# Fitting an antibody to the MIB/HERC2 domain of HECTD1

Let's begin with a tryptophan. Its broad aromatic ring sits on a strand of our target, the MIB/HERC2 domain of the human E3 ubiquitin-protein ligase HECTD1.

Here is the target: VRSQVLKYMVPGARVIRGLDWKWRDQDGSPQGEGTVTGELHNGWIDVTWDAGGSNSYRMGAEGKFDLKLAPGY

And here is our starting antibody Fv: VH: QVQLVQSGAEVKKPGSSVKVSCKASGGTLDNQALSWVRQAPGQGLEYLGWIFPVNGRPKYNEKFKGRVTITADKSTSTAYMELSSLRSEDTAVYYCARIGFSSSSYYGSAYWGQGTMVTVSS VL: DVVMTQSPLSLPVTLGQPASISCRSSQSLVNNDGYSYLYWFQQRPGQSPRRLIYKASDRDSGVPDRFSGSGSGTDFTLKISRVEAEDVGVYYCMQYMQAPYTFGQGTKLEIK

Here is the predicted structure of the unmutated complex.
Amino acid sequence: VRSQVLKYMVPGARVIRGLDWKWRDQDGSPQGEGTVTGELHNGWIDVTWDAGGSNSYRMGAEGKFDLKLAPGY
Amino acid sequence: QVQLVQSGAEVKKPGSSVKVSCKASGGTLDNQALSWVRQAPGQGLEYLGWIFPVNGRPKYNEKFKGRVTITADKSTSTAYMELSSLRSEDTAVYYCARIGFSSSSYYGSAYWGQGTMVTVSS
Amino acid sequence: DVVMTQSPLSLPVTLGQPASISCRSSQSLVNNDGYSYLYWFQQRPGQSPRRLIYKASDRDSGVPDRFSGSGSGTDFTLKISRVEAEDVGVYYCMQYMQAPYTFGQGTKLEIK
């Protein structure tokens, strides 16, 4: 599941918070969708959220997965 | 080497609209974010918004919400920015740019189109 | 919106001397990965902007090593160790932590 998800998490992909999320409301209030803005680098991937914030999230770093693909993607 | 080639200069009346094109030459717009930035004569840079051509989803600076529309056509590798209800203060050079939002140098250099002068005058 | 404030706005410099440009953000630019998401751009007269620095301190490919960026969080500095004639132009910082992404007002570097 994790390796299959990673191949689809390329720039432009739509994402939501995943199982290891620890970043409070960086994804919006209520939680929302974001767009991947950069390729995976050292287990981190960059996202810009529809709510306006941007940040990096773990997709393998620390053995954690902060994101998953948005429904319908 | 990818270049961003923009449409030519335009002179517009207040209240009208302008649509500026930005074509990727020597590459594609696929997974790369494309930003729109403007610069009034003698002034600084101002961010309008961006789009990811792969999914066609734009994001706008709230200041311009309702007046700016950013689109992309993947088949022609061309993005567009349309600004409506033009005012004299919209006179500026409009740039499309791949500025990069990655924490990695993987995306390499940022690069900008040559700019499109839009003059709004009575 | 994150406000970016540059100082000075005008910077006359003697050839061969150092130059220093300050940029302050109204919010922290520190990313979850520990890096600060700040660009520095150079715009030479009559040209489109060119990125010099990303992640506050990392030089872009082809940028001379006399350009260096430093700082973290809210306070950032671009330094030119020895100003050359080709360095004339306007320098902008830009935050890319939170949309809408915003620029400083620009610092015009001139040879005096």
């Amino acid at each position: 599941v994790r390796s299959q998800v990673l191949k689809y998490m390329v720039p432009g992909a739509r994402v939501i918070r995943g199982l290891d999320w620890k970043w409070r409301d960086q994804d919006g209030s209520p939680q929302g969708e974001g767009t991947v803005t950069g390729e995976l680098h050292n287990g981190w991937i960059d996202v810009t959220w529809d709510a306006g914030g941007s940040n990096s999230y773990r997709m393998g770093a620390e053995g954690k997965f902060d994101l998953k693909l948005a429904p319908g993607y | 080497q990818v270049q961003l080639v923009q449409s030519g200069a335009e002179v517009k009346k207040p209240g009208s609209s302008v649509k500026v094109s930005c074509k990727a030459s020597g590459g594609t717009l696929d997974n790369q974010a494309l930003s729109w930035v403007r610069q009034a004569p003698g002034q600084g840079l101002e961010y309008l918004g961006w789009i990811f051509p792969v999914n066609g989803r734009p994001k706008y600076n709230e200041k311009f919400k309702g007046r700016v529309t950013i689109t992309a056509d993947k088949s022609t590798s061309t993005a567009y920015m349309e600004l409506s209800s033009l005012r004299s203060e919209d006179t500026a050079v409009y740039y499309c740019a791949r500025i990069g939002f990655s924490s990695s140098s993987y995306y390499g250099s940022a690069y900008w189109g040559q700019g499109t002068m839009v003059t709004v005058s009575s | 919106d994150v406000v970016m404030t540059q100082s000075p706005l005008s910077l006359p410099v003697t050839l061969g001397q150092p130059a220093s440009i300050s940029c302050r953000s109204s919010q922290s630019l520190v990313n979850n990965d520990g890096y600060s998401y700040l660009y520095w751009f150079q715009q030479r007269p009559g040209q489109s902007p060119r990125r010099l620095i990303y992640k506050a301190s990392d030089r872009d490919s082809g940028v001379p090593d006399r350009f260096s960026g430093s700082g973290s969080g809210t306070d950032f500095t671009l330094k030119i160790s020895r100003v050359e004639a080709e360095d004339v132009g306007v320098y902008y910082c830009m935050q890319y932590m939170q949309a809408p992404y915003t620029f400083g007002q620009g610092t015009k570097l001139e040879i005096k």

That tryptophan is target Trp44. Numbering runs sequentially along each chain, without an antibody scheme. Every structure and binding outcome here is a computational estimate, and none has been measured.

Each candidate mutates the best design so far, the baseline. At the outset, the antibody cannot be placed reliably on the target.

## Light-chain Asn32→Trp/Asp33→Val

Two polar CDR-L1 residues, with no assignable contacts, become hydrophobic. The candidate ranks lower. It has no dependable pose either, so we have no structural explanation, and we keep the start.

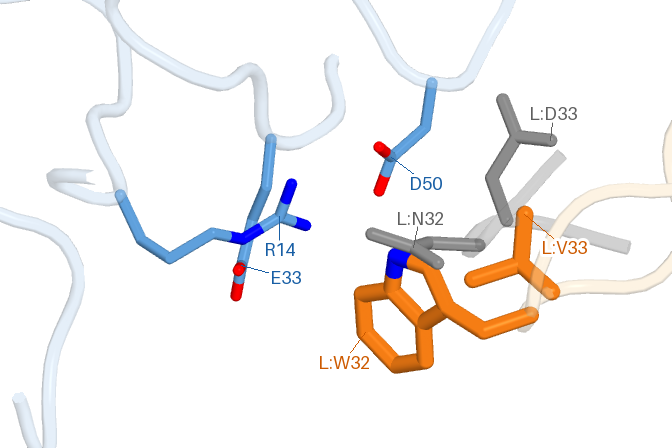
Light-chain Asn32→Trp/Asp33→Val near target Arg14, Glu33 and Asp50, with the old binder overlaid on the new pose, old side chains gray, new ones orange and target residues blue. These views use one predicted model apiece and draw its polar contacts as dashes; a bond that most other predictions lack is treated as absent in the text.

## Heavy-chain Asn31→Tyr/Phe52→Ile

Still without known contacts, we add a ring to CDR-H1 and remove one from CDR-H2. Predicted binding is essentially unchanged. The placement stays uncertain, and neither mutation is kept.

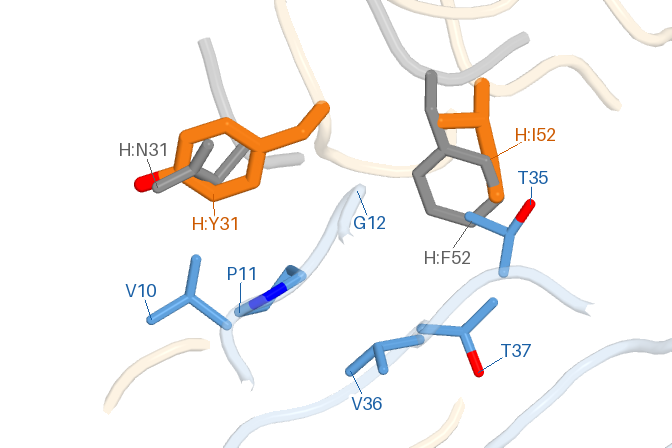
Heavy-chain Asn31→Tyr/Phe52→Ile near target Pro11, Gly12, Thr35 and Thr37.

## Heavy-chain Asn31→His/Phe52→Ile

The same isoleucine now comes with histidine. This candidate ranks higher and becomes the baseline.

A credible pose appears, with heavy-chain His31 against target Pro11 and heavy-chain Ile52 against target Thr35 and Thr37. Only histidine distinguishes this candidate from the previous one, so perhaps its smaller ring fits beside the proline better than tyrosine's.

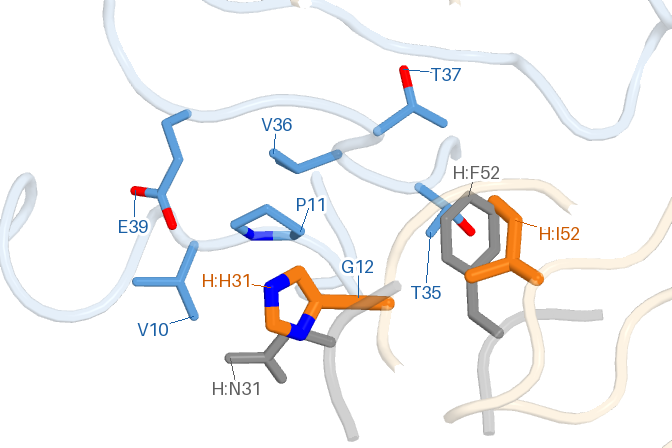
Heavy-chain Asn31→His/Phe52→Ile near target Pro11, Gly12, Thr35 and Thr37.

## Light-chain Asn31→Leu/Asn32→His

Light-chain Asn31 hydrogen-bonds to target Asn55 and Ser56. Its neighbour Asn32 nestles against target Trp23, Trp44 and Asn55, hydrogen-bonding to Gln26, Asn55 and the Ser56 backbone.

Predicted binding is far weaker, and the pose becomes unreliable. A compact amide both donates and accepts hydrogen bonds, which probably suits this polar patch, though we cannot separate the two mutations.

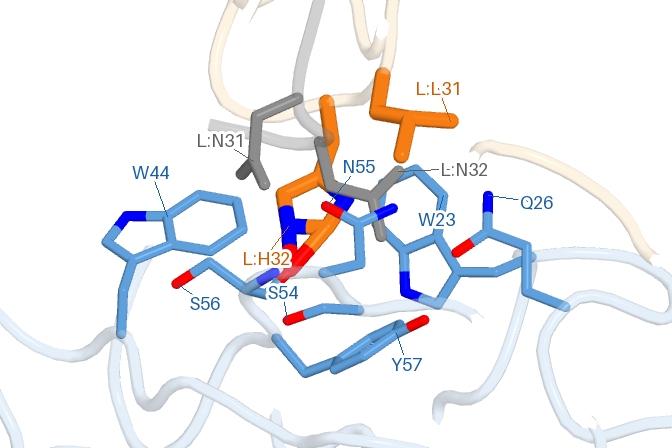
Light-chain Asn31→Leu/Asn32→His near target Trp23, Gln26, Trp44, Asn55 and Ser56.

## Heavy-chain Ile99→Asp/Tyr107→Phe and light-chain Asp33→Arg

In CDR-H3, Ile99 has no consistent partner and Tyr107 rests on target Glu39. Light-chain Asp33 lies against target Trp44. Predicted affinity increases greatly, and all three mutations carry forward.

Light-chain Arg33 keeps the tryptophan contact and hydrogen-bonds to the target His41 backbone, while neither new heavy-chain residue steadily touches the target. Elsewhere, heavy-chain Lys59 gains a salt bridge to target Asp50, and light-chain Asn31 loses its hydrogen bonds. A cation plausibly suits the aromatic ring better than a carboxylate, but arginine's contribution is not isolated.

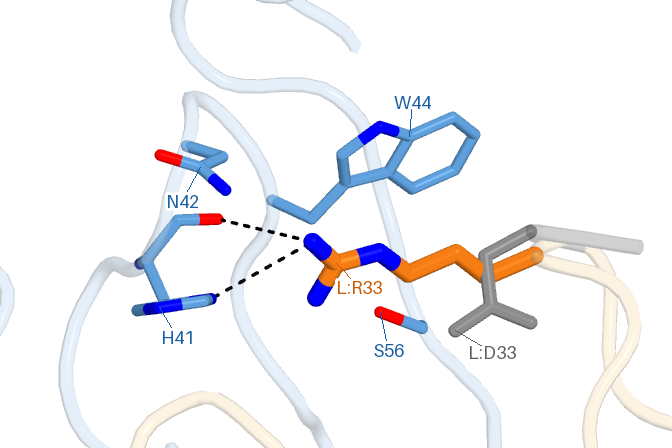
Light-chain Asp33→Arg near target His41, Asn42, Trp44 and Ser56.

## Heavy-chain Ala33→Arg and light-chain Tyr96→Asp

Heavy-chain Ala33 makes no lasting contact, and light-chain Tyr96 bonds through its backbone to target Ser54. The predicted effect is slightly positive, so both mutations join the baseline.

The arginine finds no steady partner, and the aspartate only grazes Ser54. Heavy-chain Ser104 gains contacts with target Glu39 and His41, while CDR-H2 loses some of its own. Any benefit may be indirect.

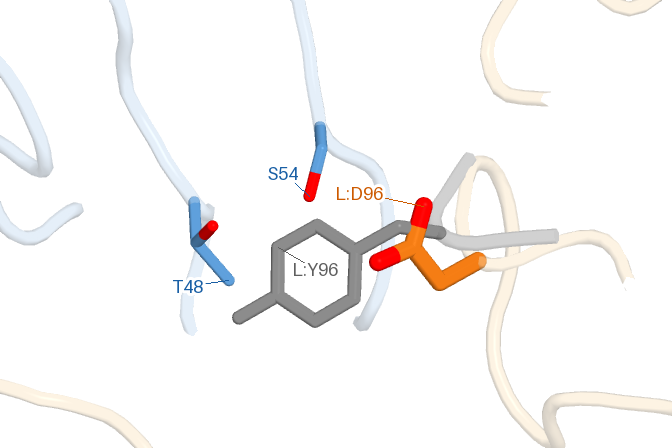
Light-chain Tyr96→Asp near target Thr48 and Ser54.

## Heavy-chain Ser105→His and light-chain Asp96→Ser

Heavy-chain Ser105 hydrogen-bonds to target Asp46 and the Thr37 backbone, while light-chain Asp96 brushes target Ser54. Predicted binding is reduced.

Histidine lies against target Gly38, His41 and Asp46 without serine's hydrogen bonds, although light-chain Ser96 recovers a backbone bond to Ser54. The ring may be too bulky for this spot.

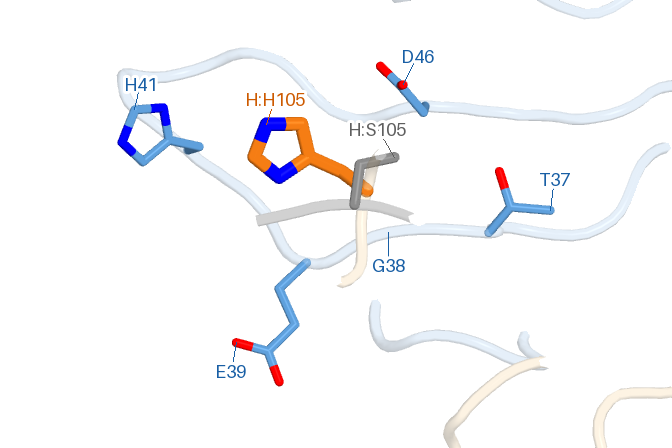
Heavy-chain Ser105→His near target Thr37, Gly38, His41 and Asp46.

## Light-chain Arg33→Tyr/Tyr37→Thr

In this baseline, light-chain Arg33 leans on target Trp44 and Ser56. Light-chain Tyr37 covers target Ser54 and Asn55 and bonds to the latter's backbone. The candidate ranks about level and is not adopted.

The new tyrosine meets Trp44 and hydrogen-bonds to target Asn42, while threonine makes no regular contact. A gain at one position may offset a loss at the other.

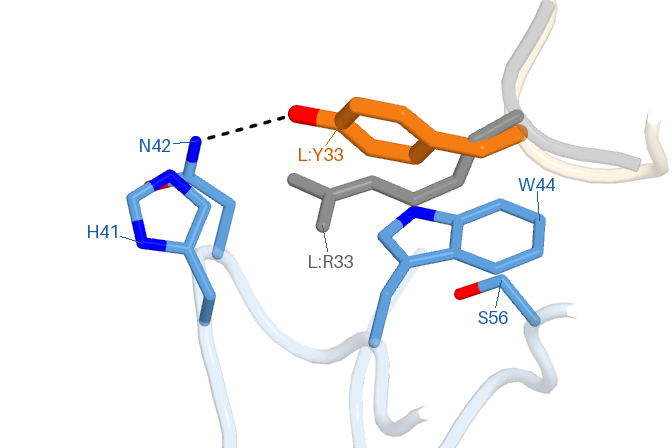
Light-chain Arg33→Tyr near target His41, Asn42, Trp44 and Ser56.

## Heavy-chain His31→Asn/Ser104→Asn and light-chain Tyr37→His

Heavy-chain His31 touches target Pro11, and heavy-chain Ser104 touches target His41 while pairing backbones with Glu39. Light-chain Tyr37 sits on target Ser54 and Asn55. Here, predicted affinity decreases.

Heavy-chain Asn31 still reaches Pro11 and Asn104 hydrogen-bonds to His41, but light-chain His37 scarcely reaches Ser54. Heavy-chain Tyr106 also loses its backbone bond to target Thr37. Either loss could contribute.

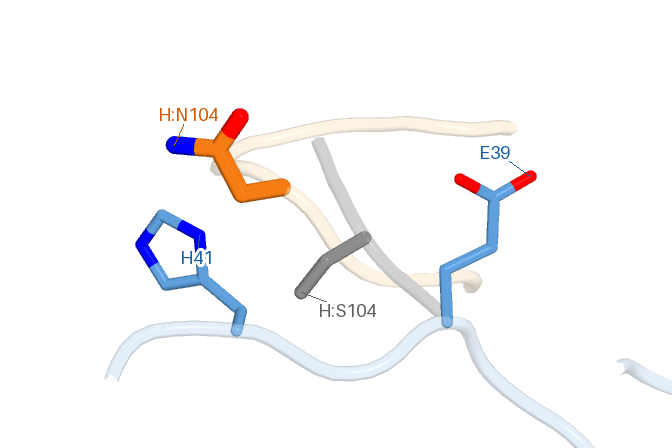
Heavy-chain Ser104→Asn near target Glu39 and His41.

## Heavy-chain His31→Ser/Ile52→Phe and light-chain Arg33→Lys

The outgoing histidine touches target Pro11, the isoleucine Thr35, and the arginine Trp44 and Ser56. Predicted binding holds about steady, and the baseline stays.

All those contacts survive, and phenylalanine also reaches target Thr37 and Thr48. Lysine, long and positive, seems a reasonable stand-in for arginine.

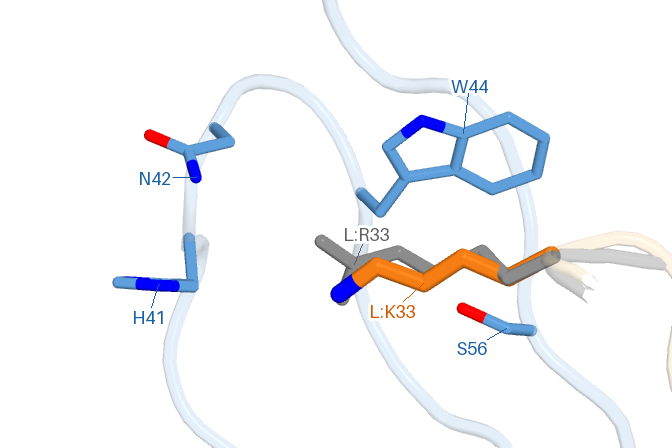
Light-chain Arg33→Lys near target His41, Asn42, Trp44 and Ser56.

## Heavy-chain Ser104→Glu and light-chain Asn32→Ser

Heavy-chain Ser104 contacts target Glu39 and His41, and light-chain Asn32 bonds to target Gln26, Asn55 and Ser56. The predicted effect is strongly negative.

No trustworthy pose remains. Serine may be too short to sustain asparagine's network, and glutamate may repel Glu39, but we cannot tell which matters more.

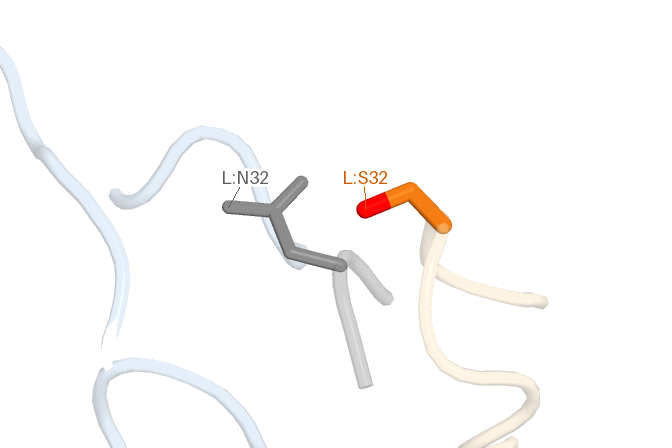
Light-chain Asn32→Ser, with the old binder overlaid on the new pose and no target residue near enough to draw.

## Light-chain Arg33→Leu/Tyr37→Ser

We return to the arginine on target Trp44 and Ser56, and the tyrosine on target Ser54 and Asn55. This pair ranks lower.

Leucine preserves arginine's contacts, but serine has no stable partner. Losing the tyrosine probably costs something, and leucine offers no side-chain hydrogen bond in return, as light-chain Tyr33 does in the earlier pairing.

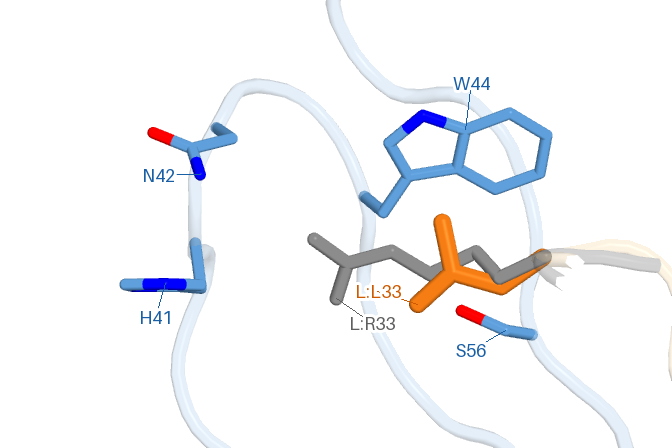
Light-chain Arg33→Leu near target His41, Asn42, Trp44 and Ser56.

## Heavy-chain Arg57→Lys/Lys59→Gln/Ser105→Thr

Heavy-chain Arg57 forms a salt bridge with target Asp50, close to the target's positive Arg14. Heavy-chain Lys59 bonds to the Asp50 backbone, and Ser105 to target Thr37 and Asp46. The predicted effect is roughly neutral, so nothing carries forward.

The replacements reproduce these bonds, probably because the relevant chemistry survives: a positive charge, a hydrogen-bond donor and a small hydroxyl side chain.

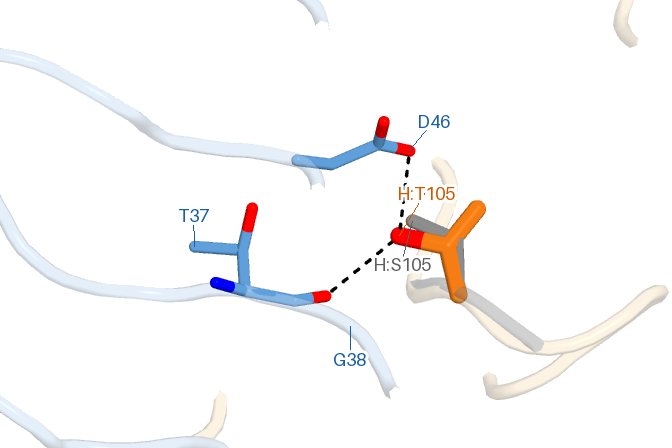
Heavy-chain Ser105→Thr near target Thr37, Gly38 and Asp46.

## Heavy-chain Phe101→Tyr/Ser105→Gln and light-chain Asn31→Ser

Heavy-chain Phe101 rests on target Glu39, Ser105 links target Thr37 and Asp46, and light-chain Asn31 skims target Asn55 and Ser56. Predicted binding is weaker.

Tyrosine adds a hydrogen bond to Glu39, and the new serine stays peripheral. Glutamine holds Asp46 but releases Thr37, and heavy-chain Tyr106 loses its backbone bond there too. The longer side chain may displace the loop.

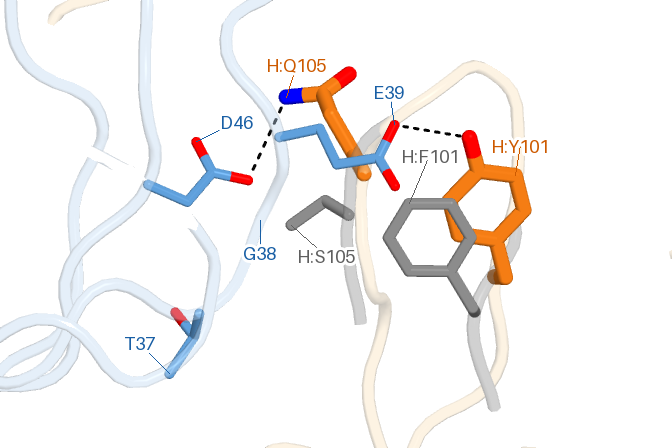
Heavy-chain Phe101→Tyr/Ser105→Gln near target Thr37, Gly38, Glu39 and Asp46.

## Heavy-chain Ser104→Leu/Ser105→Asn

Between them, these serines hydrogen-bond to target Thr37, Glu39 and Asp46. Predicted binding is about unchanged, and we keep the baseline.

Leucine rests on target His41, and asparagine has no persistent contact. Heavy-chain Ser103 gains a backbone bond to Glu39, which may compensate. Apparently, the serines' bonds are not indispensable.

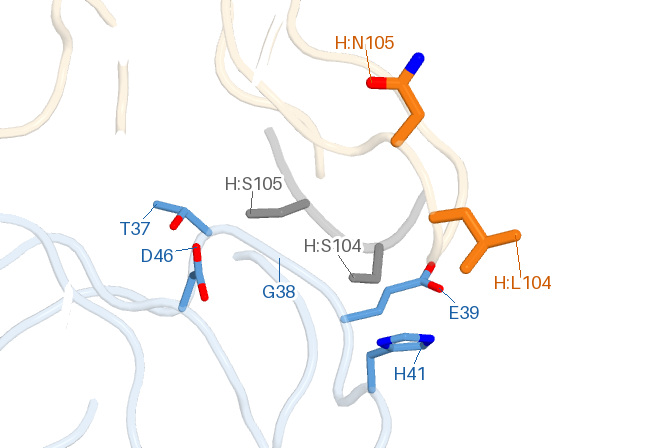
Heavy-chain Ser104→Leu/Ser105→Asn near target Thr37, Glu39, His41 and Asp46.

## Light-chain Arg33→Asp/Tyr37→Asn

Now we reverse the charge beside target Trp44 and Ser56, and remove the ring over target Ser54 and Asn55. Predicted affinity decreases.

The pose shifts, leaving aspartate on Trp44 alone and asparagine just brushing Ser54. Both the negative charge and the lost packing are plausible causes.

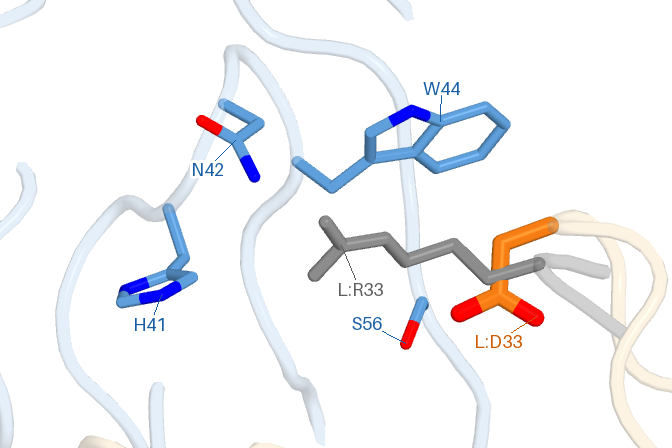
Light-chain Arg33→Asp near target His41, Asn42, Trp44 and Ser56.

## Heavy-chain Ile52→Thr/Arg57→Asp

Heavy-chain Ile52 touches target Thr35, while Arg57 pairs with target Asp50 near target Arg14. The candidate ranks about the same and is set aside.

Threonine loses the contact, and aspartate sits near the like-charged Asp50. The contacts do not readily explain this tolerance, though either charge here may meet both attraction and repulsion.

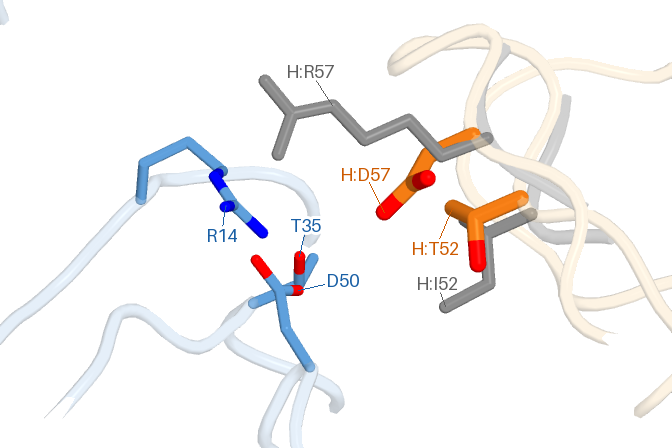
Heavy-chain Ile52→Thr/Arg57→Asp near target Arg14, Thr35 and Asp50.

## Heavy-chain Ile52→Phe and light-chain Arg33→Asp

The isoleucine lies on target Thr35, and the arginine on target Trp44 and Ser56. Predicted binding is sharply reduced, with no reliable pose.

Because this phenylalanine is tolerated in the candidate carrying light-chain Lys33, suspicion falls on the aspartate, although the combination may matter.

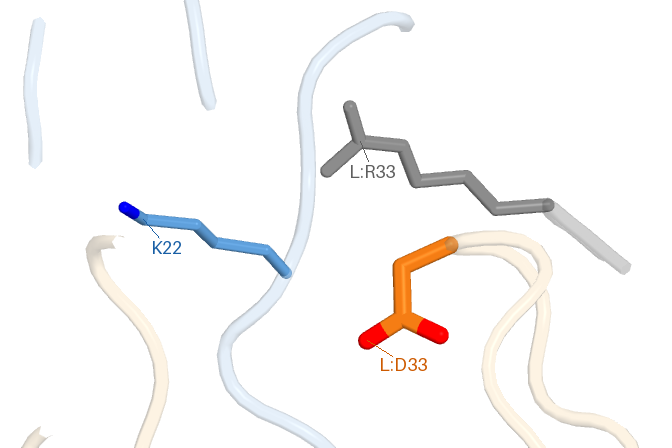
Light-chain Arg33→Asp near target Lys22, with the old binder overlaid on the new pose.

## Heavy-chain Ser105→Glu and light-chain Gln98→Arg

Heavy-chain Ser105 bonds to target Thr37 and Asp46, and light-chain Gln98 lightly touches target Gly52 and Gly53. This candidate ranks far lower.

Glutamate presses its negative charge against Asp46, and heavy-chain Ser104 loses its backbone bond to target Glu39. Arginine only grazes Gly53, so repulsion between the acids is the likelier cause.

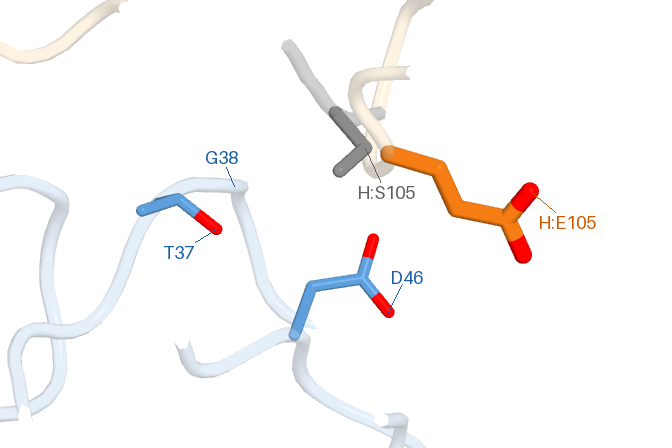
Heavy-chain Ser105→Glu near target Thr37, Gly38 and Asp46.

## What this target wants from a binder

Our best design carries heavy-chain Asn31→His/Ala33→Arg/Phe52→Ile/Ile99→Asp/Tyr107→Phe and light-chain Asp33→Arg/Tyr96→Asp. It ranks far higher than the start, with a confidently predicted interface.

Here is its sequence: VH: QVQLVQSGAEVKKPGSSVKVSCKASGGTLDHQRLSWVRQAPGQGLEYLGWIIPVNGRPKYNEKFKGRVTITADKSTSTAYMELSSLRSEDTAVYYCARDGFSSSSYFGSAYWGQGTMVTVSS VL: DVVMTQSPLSLPVTLGQPASISCRSSQSLVNNRGYSYLYWFQQRPGQSPRRLIYKASDRDSGVPDRFSGSGSGTDFTLKISRVEAEDVGVYYCMQDMQAPYTFGQGTKLEIK

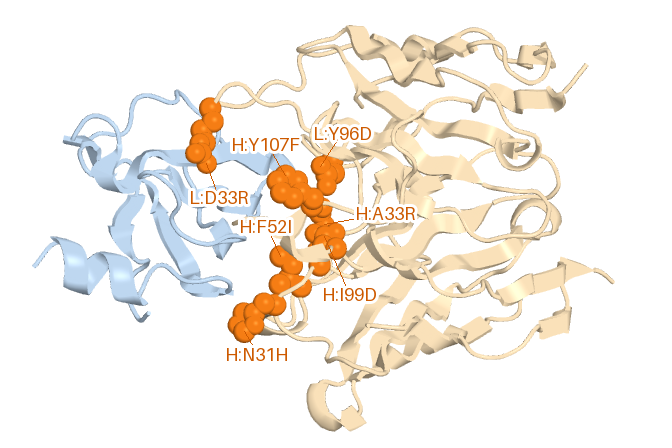
The whole final complex, with the target pale blue, the binder pale orange and side chains that differ from the start as orange spheres.

Because mutations come in groups, preferences at single positions are inferences. In the light chain, the predictions favor Asn32 for its amide network with target Gln26, Asn55 and Ser56, and Tyr37 for its ring over target Ser54 and Asn55. Beside target Trp44, they favor arginine or lysine at light-chain position 33, with tyrosine a possible alternative. Light-chain Tyr35 also bonds to target Asp46, and light-chain Met97 and Ala99 pair backbones with target Ser54 and Gly52, though these positions are untested.

In the heavy chain, Ser104 and Tyr106 pair backbones with target Glu39 and Thr37. Between them, the predictions favor a small polar residue at position 105: serine or threonine, with asparagine tolerated. Heavy-chain His31 and Ile52 supply packing on target Pro11 and Thr35, but appear more flexible, as do heavy-chain positions 57 and 59.

What should we avoid? The predictions disfavor replacing light-chain Asn32, shrinking light-chain Tyr37 without compensation, and placing an acid at light-chain position 33. They also disfavor larger side chains at heavy-chain position 105, above all a glutamate facing target Asp46.